# A minibinder against an OsmC family peroxiredoxin

A helical lysine stood out at this site on an OsmC family peroxiredoxin from the TACK group. The starting design, a 94-residue minibinder, met it with a salt bridge, a backbone hydrogen bond and aromatic packing all at once. Structures and outcomes alike were computed, so every statement about binding is a prediction and not a measurement.

Target sequence: MSQIRGKVVFEGDMKFRASVGESSIEMSEDGLKPMEAVLLAAGTCTAMDIVAIIRKAGYEVQGMEVELEADREEKYPKVFREIRIIYRVRGNIPEELVKKAIEMSQNRYCSVGIMLKRGGVKVVTSFHVINA

Starting design: MELDTNLTEEEYEVAKELFDEYEENILKKFGDKLKDIKITLSVETEDGESKLVLDFSVKVDPNNPESFDDFFFLFEILDKLAEEIEEEIEKRKQ

The two are predicted to dock like this:
Amino acid sequence: MSQIRGKVVFEGDMKFRASVGESSIEMSEDGLKPMEAVLLAAGTCTAMDIVAIIRKAGYEVQGMEVELEADREEKYPKVFREIRIIYRVRGNIPEELVKKAIEMSQNRYCSVGIMLKRGGVKVVTSFHVINA
Amino acid sequence: MELDTNLTEEEYEVAKELFDEYEENILKKFGDKLKDIKITLSVETEDGESKLVLDFSVKVDPNNPESFDDFFFLFEILDKLAEEIEEEIEKRKQ
């Protein structure tokens, strides 16, 4: 069992620096907000899965863009109600491979997305393959 | 696939026995269907902790739809191998 340790340091004016090991990110009321960071983590997590799966099948990912949209509930604490993930994958990659890779990521490997789904968040996906 | 464990030699040998069995069965079943099957079991050490890493690659033929189904089924088989390895290691630590 591995353990992850992090630190969040107040920097004044509702700005915070959050870190894990040597990596850090700034969050603030006027910049990147905590719920936005969660949304970005969900997108990044599944993007990593897609790249890894496609590579294991012998294909090269020449580029990838993951667009993210989210709706929050109106009442506090205004958690996510729905997240929409649109994958744009560049490369000479069969669409069926990308489709199945997304299904595997969403159902098995994307820990951030699965955690959100267990919490009741609806996750909707779609994709496009863009020829290089 | 990574297994975050500090392994004794006995625990590694159990993992390798399961790996060897699965590898043999995978090559028997998919050797004529998927090209360039490569499956590896390795130990990586980071900050004094050992990780057991199970990885694989193949070359999927885009003109053969059965290759996609076989590739994803192989993915499921290797997930099961990882689960069995974790279960056997946990039994021996208790």
């Amino acid at each position: 069992m591995s353990q992850i340790r992090g630190k969040v340091v107040f920097e004044g004016d509702m700005k915070f620096r959050a870190s894990v090991g040597e990596s850090s990110i700034e969050m603030s009321e006027d910049g990147l907000k905590p719920m936005e960071a969660v949304l970005l983590a969900a997108g990044t997590c599944t993007a990593m899965d897609i790249v890894a799966i496609i590579r294991k099948a012998g294909y090269e990912v020449q580029g990838m863009e993951v667009e993210l949209e989210a709706d929050r509930e109106e009442k506090y604490p205004k958690v996510f109600r729905e997240i929409r993930i649109i994958y744009r994958v560049r490369g000479n990659i069969p669409e069926e491979l990308v489709k199945k890779a997304i299904e595997m990521s969403q159902n098995r490997y994307c820990s951030v997305g699965i955690m959100l789904k267990r919490g009741g968040v609806k996750v909707v996906t779609s994709f496009h393959v863009i020829n290089a | 696939m990574e297994l975050d464990t500090n392994l004794t030699e006995e625990e590694y040998e159990v993992a390798k026995e399961l790996f060897d069995e699965y590898e043999e069965n995978i090559l028997k079943k998919f050797g004529d269907k998927l090209k360039d099957i490569k499956i590896t079991l390795s130990v990586e050490t980071e900050d004094g902790e050992s990780k057991l890493v199970l990885d694989f690659s193949v070359k999927v033929d885009p003109n053969n739809p059965e290759s996609f189904d076989d590739f994803f089924f192989l993915f499921e088989i290797l997930d099961k191998l990882a689960e069995e390895i974790e279960e056997e290691i946990e039994k021996r630590k208790q």

That lysine, target K56, paired with D55 on binder strand 3 and lay against binder F56. Binder V58 and V60, in the following loop, made backbone hydrogen bonds to target K56 and A57. Binder helix 2 laid F68, F71, F72 and F75 across a largely hydrophobic patch that included target I53, A57, L97 and M104, while its acidic side chains reached target K100 and R108.

A script chose the swaps, all in the binder. Each variant was built on and compared with the best design so far, called the current lead.

## Helix 2 and strand 3

Variant 1 combined F68L and F75M and was expected to be a stronger binder than the starting design. Both positions lay in helix 2. L68 kept the ring's contacts with target E96 and L97 but no longer reached P94. M75 retained target I53 and Y109 while giving up K56 and M104. Smaller hydrophobic side chains may have let the helix settle more comfortably, though neither swap was tested alone. This variant became the current lead.

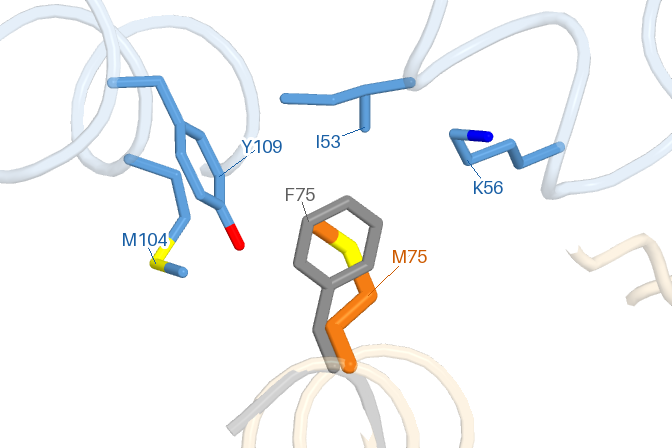
F75M beside target I53, K56, M104 and Y109, with the old side chain gray, the new one orange and the target's residues blue. The close-ups each come from a single predicted structure, whose polar contacts are dashed; the text counts only contacts that most of the models share.

Variant 2, carrying V58W and F72L, was a far poorer predicted binder. In the lead, the backbone of loop residue V58 bonded to target K56 and G58, and F72 in helix 2 spanned target I53, L97, K100, A101 and M104. The variant could not be placed reliably on the target. Tryptophan may have crowded the loop, or leucine may have underfilled the patch.

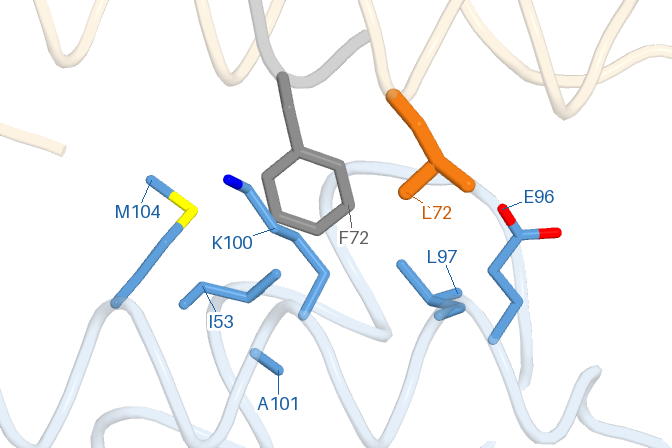
F72L with target I53, L97, K100, A101 and M104.

F56I, in variant 3, left predicted binding about the same. Isoleucine on strand 3 rested against target K56 as phenylalanine had, suggesting that the lysine's aliphatic stem did not require an aromatic partner. Elsewhere, binder V58 gained contact with target A57 and binder F71 lost target L97. The swap was not kept.

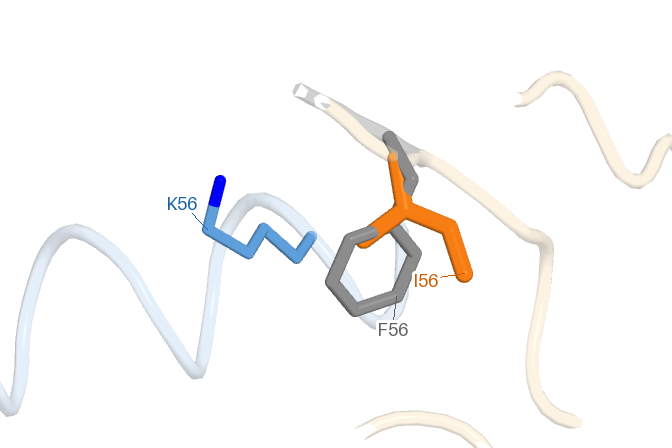
F56I next to target K56.

In variant 4, F71W with M75Q was expected to hurt severely. Binder F71 had covered target I53, K56, A57 and L97, and M75, a helical turn away, had met target I53 and Y109. No dependable complex emerged. An oversized ring or a polar amide against isoleucine could each have disrupted this surface.

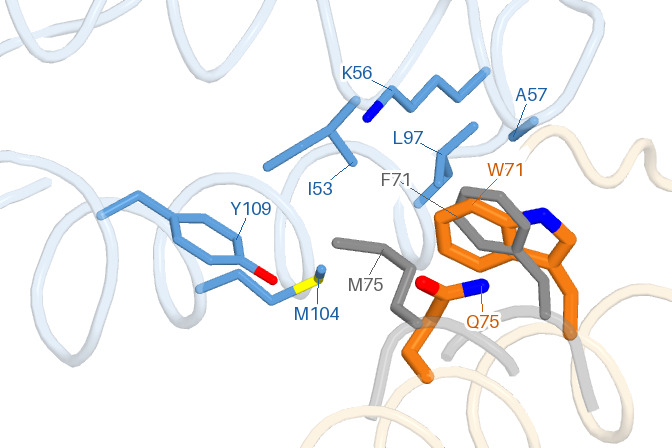
F71W and M75Q with target I53, K56, A57, L97, M104 and Y109.

Variant 5 paired D4F with F56I and was expected to bind about as well as the lead. Binder D4, in a loop near the N terminus, had only grazed target S2, and phenylalanine found no lasting partner. I56 again lay against target K56, and binder F71 again lost target L97. Neither swap was retained.

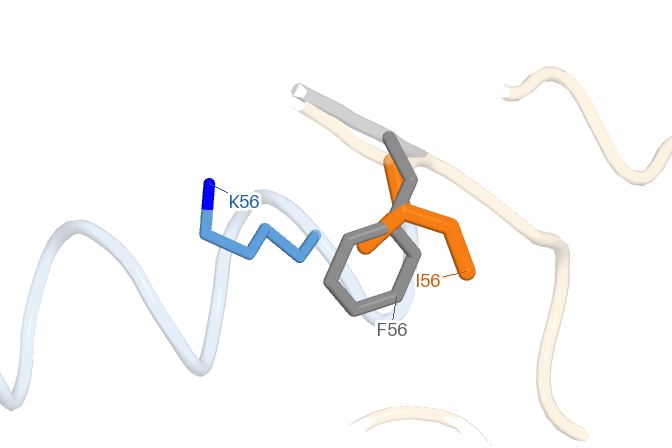
F56I alongside target K56.

## The loop after strand 3 and outlying positions

Variant 6 introduced E46R, which was expected neither to help nor to hurt. Neither side chain at this strand 2 position engaged the target steadily, so the reversed charge apparently had little to act on. The lead stood.

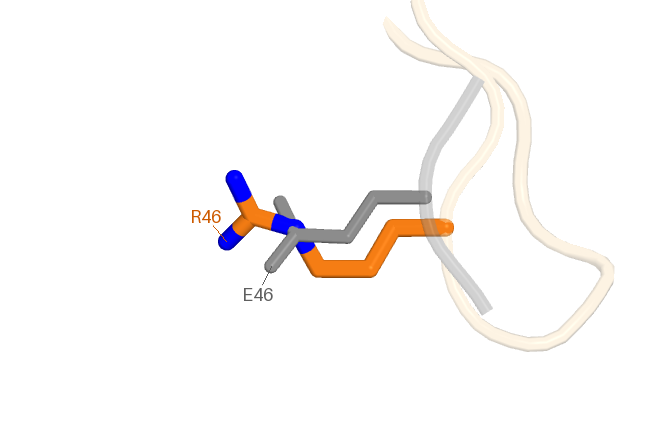
E46R, with no target residue near enough to be drawn.

With L18I and V60P, variant 7 was expected to be a weaker binder. Position 18, in helix 1, stayed clear of the target. Binder V60 had made backbone hydrogen bonds to target A57 and Y59, whereas proline kept only the packing against A57. Binder V58 also lost its bond to target G58, and binder F71 its contact with target L97. Proline has no amide hydrogen to donate, which may have mattered in this loop arrangement, although L18I could have contributed.

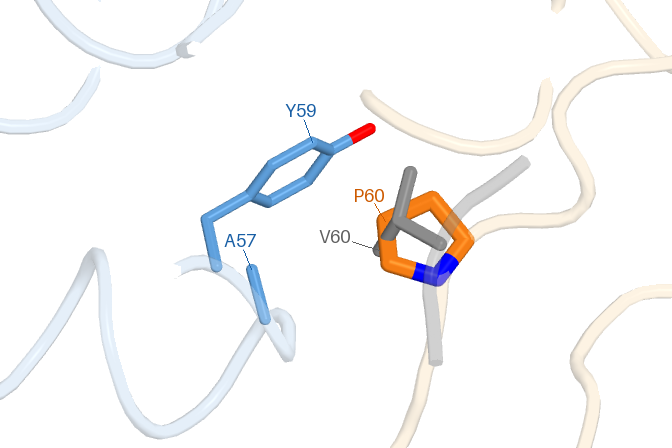
V60P with target A57 and Y59.

V60I and E83V together made variant 8 a comparable predicted binder, and it was set aside. I60 preserved the backbone bond to target A57, while its packing shifted to target Y59 in place of a hydrogen bond there. V83, in helix 2, gave up the glutamate's salt bridge with target R108. That bridge seemed dispensable, unless the loop swap offset its loss.

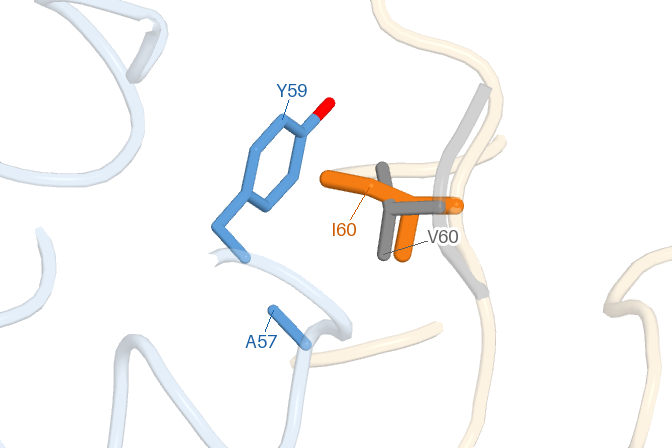
V60I with target A57 and Y59.

Variant 9 joined V60P to I77V and was a poorer predicted binder. Position 77, in helix 2, had no steady target contact with either residue. The proline reproduced the losses of variant 7, including the loop's backbone bonds to target A57, G58 and Y59. The repetition pointed to proline as the likely cause in this lead, without isolating it.

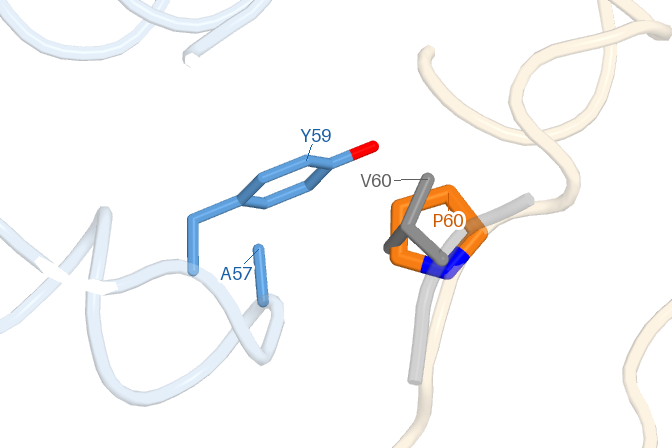
V60P beside target A57 and Y59.

## Along helix 2 and at the N terminus

In variant 10, S67F with E76D was expected to help. Neither helix 2 position had held a steady contact in the lead. F67 now lay against target A57, and the shorter D76 formed a salt bridge with target R108. Binder M75 picked up target M104.

The loop contacts changed as well. Binder V58 gained packing on target A57 but lost its backbone bond to G58, and binder V60 released target A57 entirely and rested against Y59. Added hydrophobic cover and the new charge pair could both have contributed. Both swaps passed into the current lead.

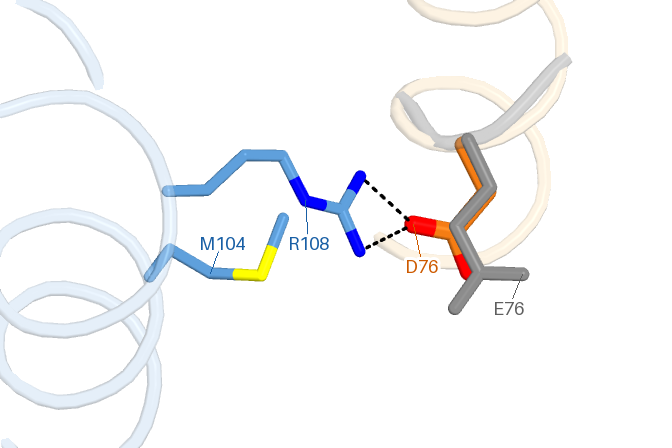
E76D with target M104 and R108.

Variant 11, bearing F56M and F71V, was expected to be a much weaker binder. Binder F56 had touched target K56, and F71 had covered target I53, K56 and A57, but modeling gave the variant no trustworthy position. Because position 56 had already tolerated isoleucine, shrinking the ring at 71 to valine was the likelier culprit.

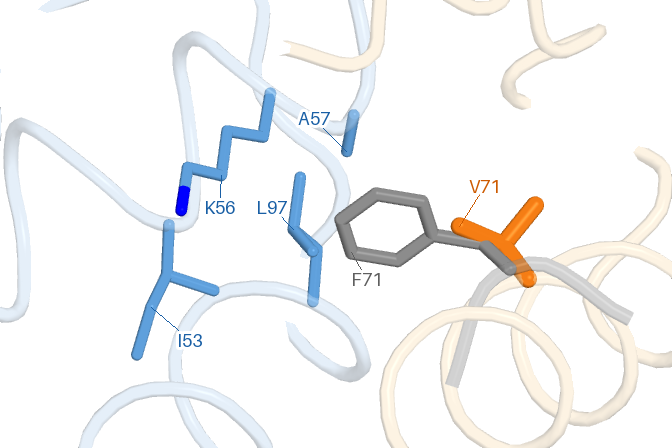
F71V among target I53, K56, A57 and L97.

D4Y, the sole swap in variant 12, made no appreciable difference to predicted binding and was dropped. Aspartate had brushed target S2, and tyrosine merely brushed target M1. As in variant 5, an aromatic ring found little to bury at this edge.

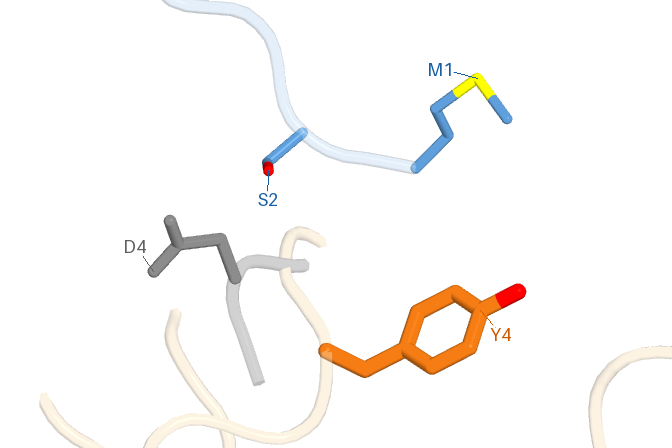
D4Y near target M1 and S2.

F71Y and M75K, in variant 13, were expected to hurt badly. The lead's F71 contacts with target I53, K56 and A57, and its M75 contacts with target I53, M104 and Y109, gave way to an uncertain placement. Lysine would have put a positive charge on hydrophobic surface near target R108, a plausible penalty, though the tyrosine hydroxyl may have added to it.

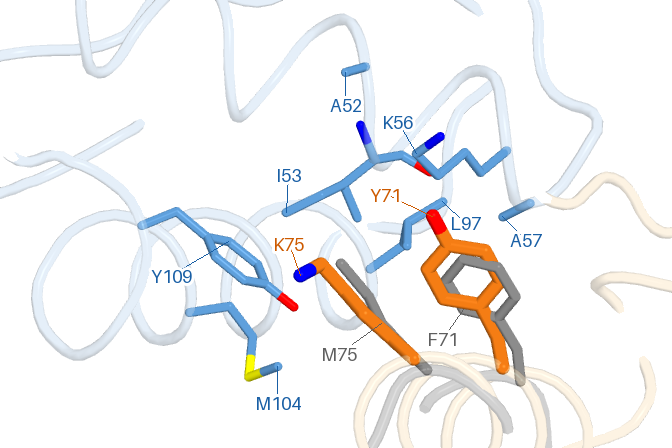
F71Y and M75K, overlaid on the earlier design's pose, with target I53, K56, A57, M104 and Y109.

Variant 14 carried K59R and L68Q and was a poorer predicted binder. Binder loop position 59 only skimmed target A57 with either side chain. Q68 kept the leucine's contacts with target E96 and L97 and added a hydrogen bond to the L97 backbone. That bond may not have repaid the cost of taking a polar amide out of water, although K59R was not tested separately.

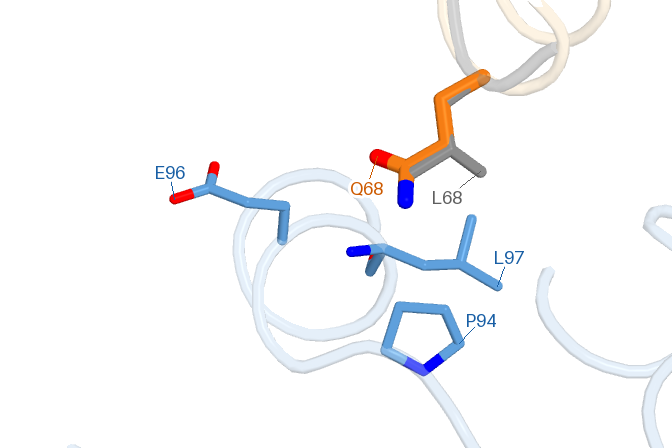
L68Q with target P94, E96 and L97.

## The loop and its neighbors

Variant 15 tested V60P alone and was expected to be a stronger binder. Valine had rested on target Y59, whereas proline met both G58 and Y59, and binder D4 gained packing against target S2. Unlike the lead behind variants 7 and 9, this one had already lost the backbone bond between binder position 60 and target A57. Proline therefore probably sacrificed little while adding contact and stiffening the loop. It was carried into the current lead.

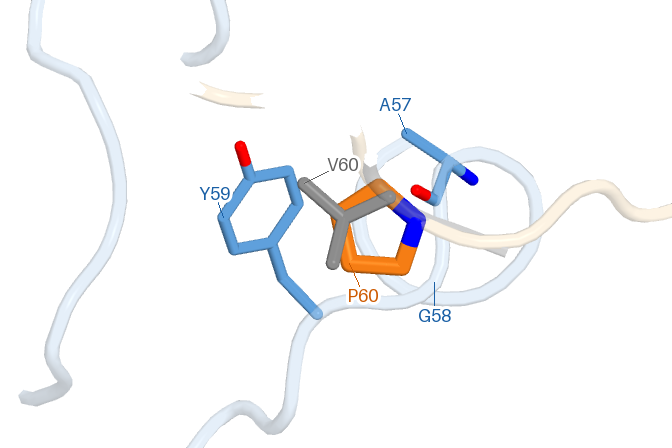
V60P with target A57, G58 and Y59.

With F67W, variant 16 was an equivalent predicted binder and was not adopted. The larger ring in helix 2 kept target A57 and extended to Y59. The position evidently had room for it, but the extra reach brought no clear gain.

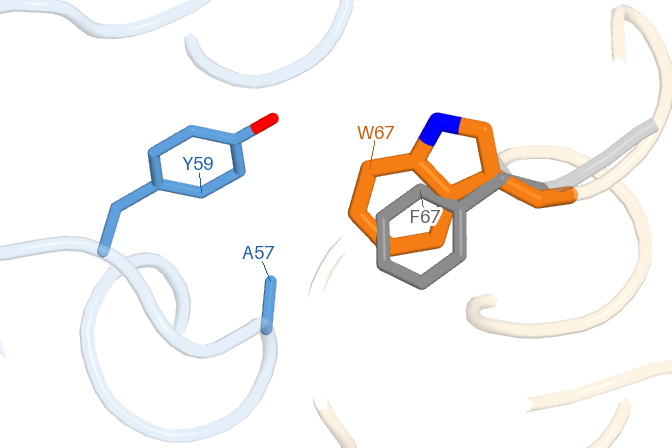
F67W with target A57 and Y59.

Variant 17 combined V53I in binder strand 3 with K91R in helix 2, and its predicted binding was essentially unchanged. Both swaps were conservative, and neither position made lasting contact with the target before or after. The lead remained in place.

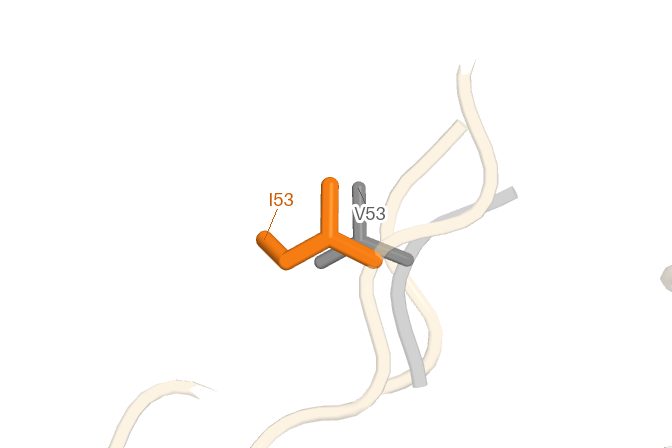
Binder V53I, with no target residue close enough to be shown.

D55N, in variant 18, was expected to be neutral and was not kept. On strand 3, the aspartate's salt bridge with target K56 became a hydrogen bond from asparagine. A polar partner appeared sufficient for the lysine's tip.

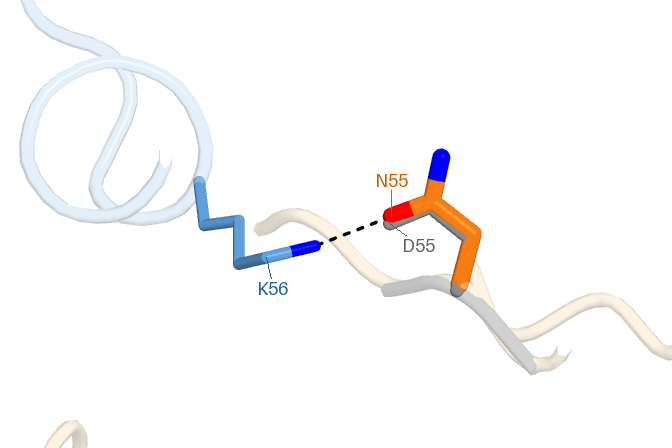
D55N facing target K56.

Variant 19, with F67Y and F71Y, was expected to be a weaker binder. Y67 traded packing on target A57 for a hydrogen bond to its backbone. Y71 kept target I53, K56 and A57 and bonded to the I53 backbone, while binder S57 lost contact with target K56. The hydroxyls may have cost more in lost hydration than their bonds returned. The pose survived here, which hinted that M75K had been the more disruptive swap in variant 13.

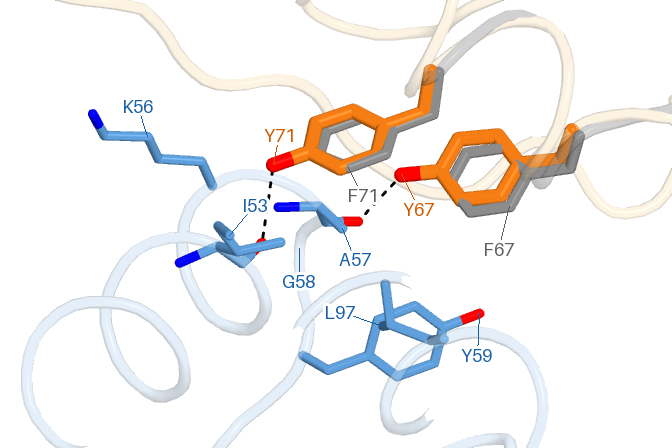
F67Y and F71Y with target I53, K56, A57, G58, Y59 and L97.

## The resulting interface

The best design overall was variant 15, which differed from the start by V60P, S67F, F68L, F75M and E76D. It was a far better predicted binder than the starting design, and its interface was modeled with confidence.

Final design: MELDTNLTEEEYEVAKELFDEYEENILKKFGDKLKDIKITLSVETEDGESKLVLDFSVKPDPNNPEFLDDFFFLMDILDKLAEEIEEEIEKRKQ

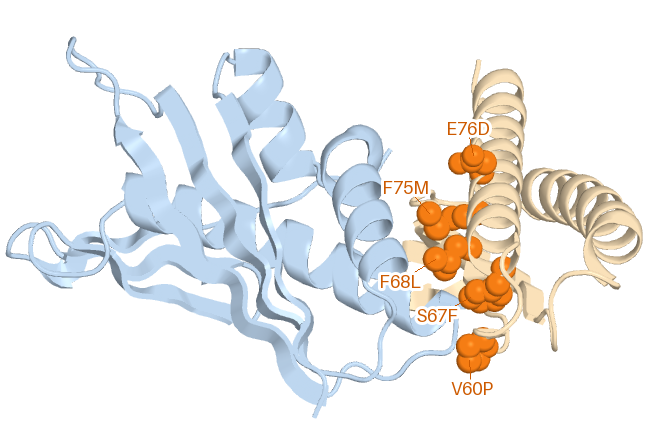
The whole final complex, with the target pale blue, the binder pale orange and side chains that differ from the start as orange spheres.

The predictions favored a hydrophobic face on binder helix 2, covering target I53, A57, L97 and M104. This meant phenylalanine at binder positions 71 and 72, leucine at 68, methionine at 75, and phenylalanine or tryptophan at 67. Every variant that altered F71 or F72, or made position 68 or 75 polar, fared worse, although each carried a second swap.

Around that face, the favored design offered binder D76 and D79 to target R108, with D79 also bonding to Y109. Target K56 took aspartate or asparagine at binder 55, phenylalanine or isoleucine at 56, and a backbone bond from binder V58. Proline at binder 60 was favored in a lead where that position no longer bonded to the backbone of target A57.

The predictions argued against resizing the central rings and against placing polar or charged groups on the hydrophobic patch, even where they formed new hydrogen bonds. Swaps at peripheral binder positions such as 4, 46 and 91 offered no expected gain.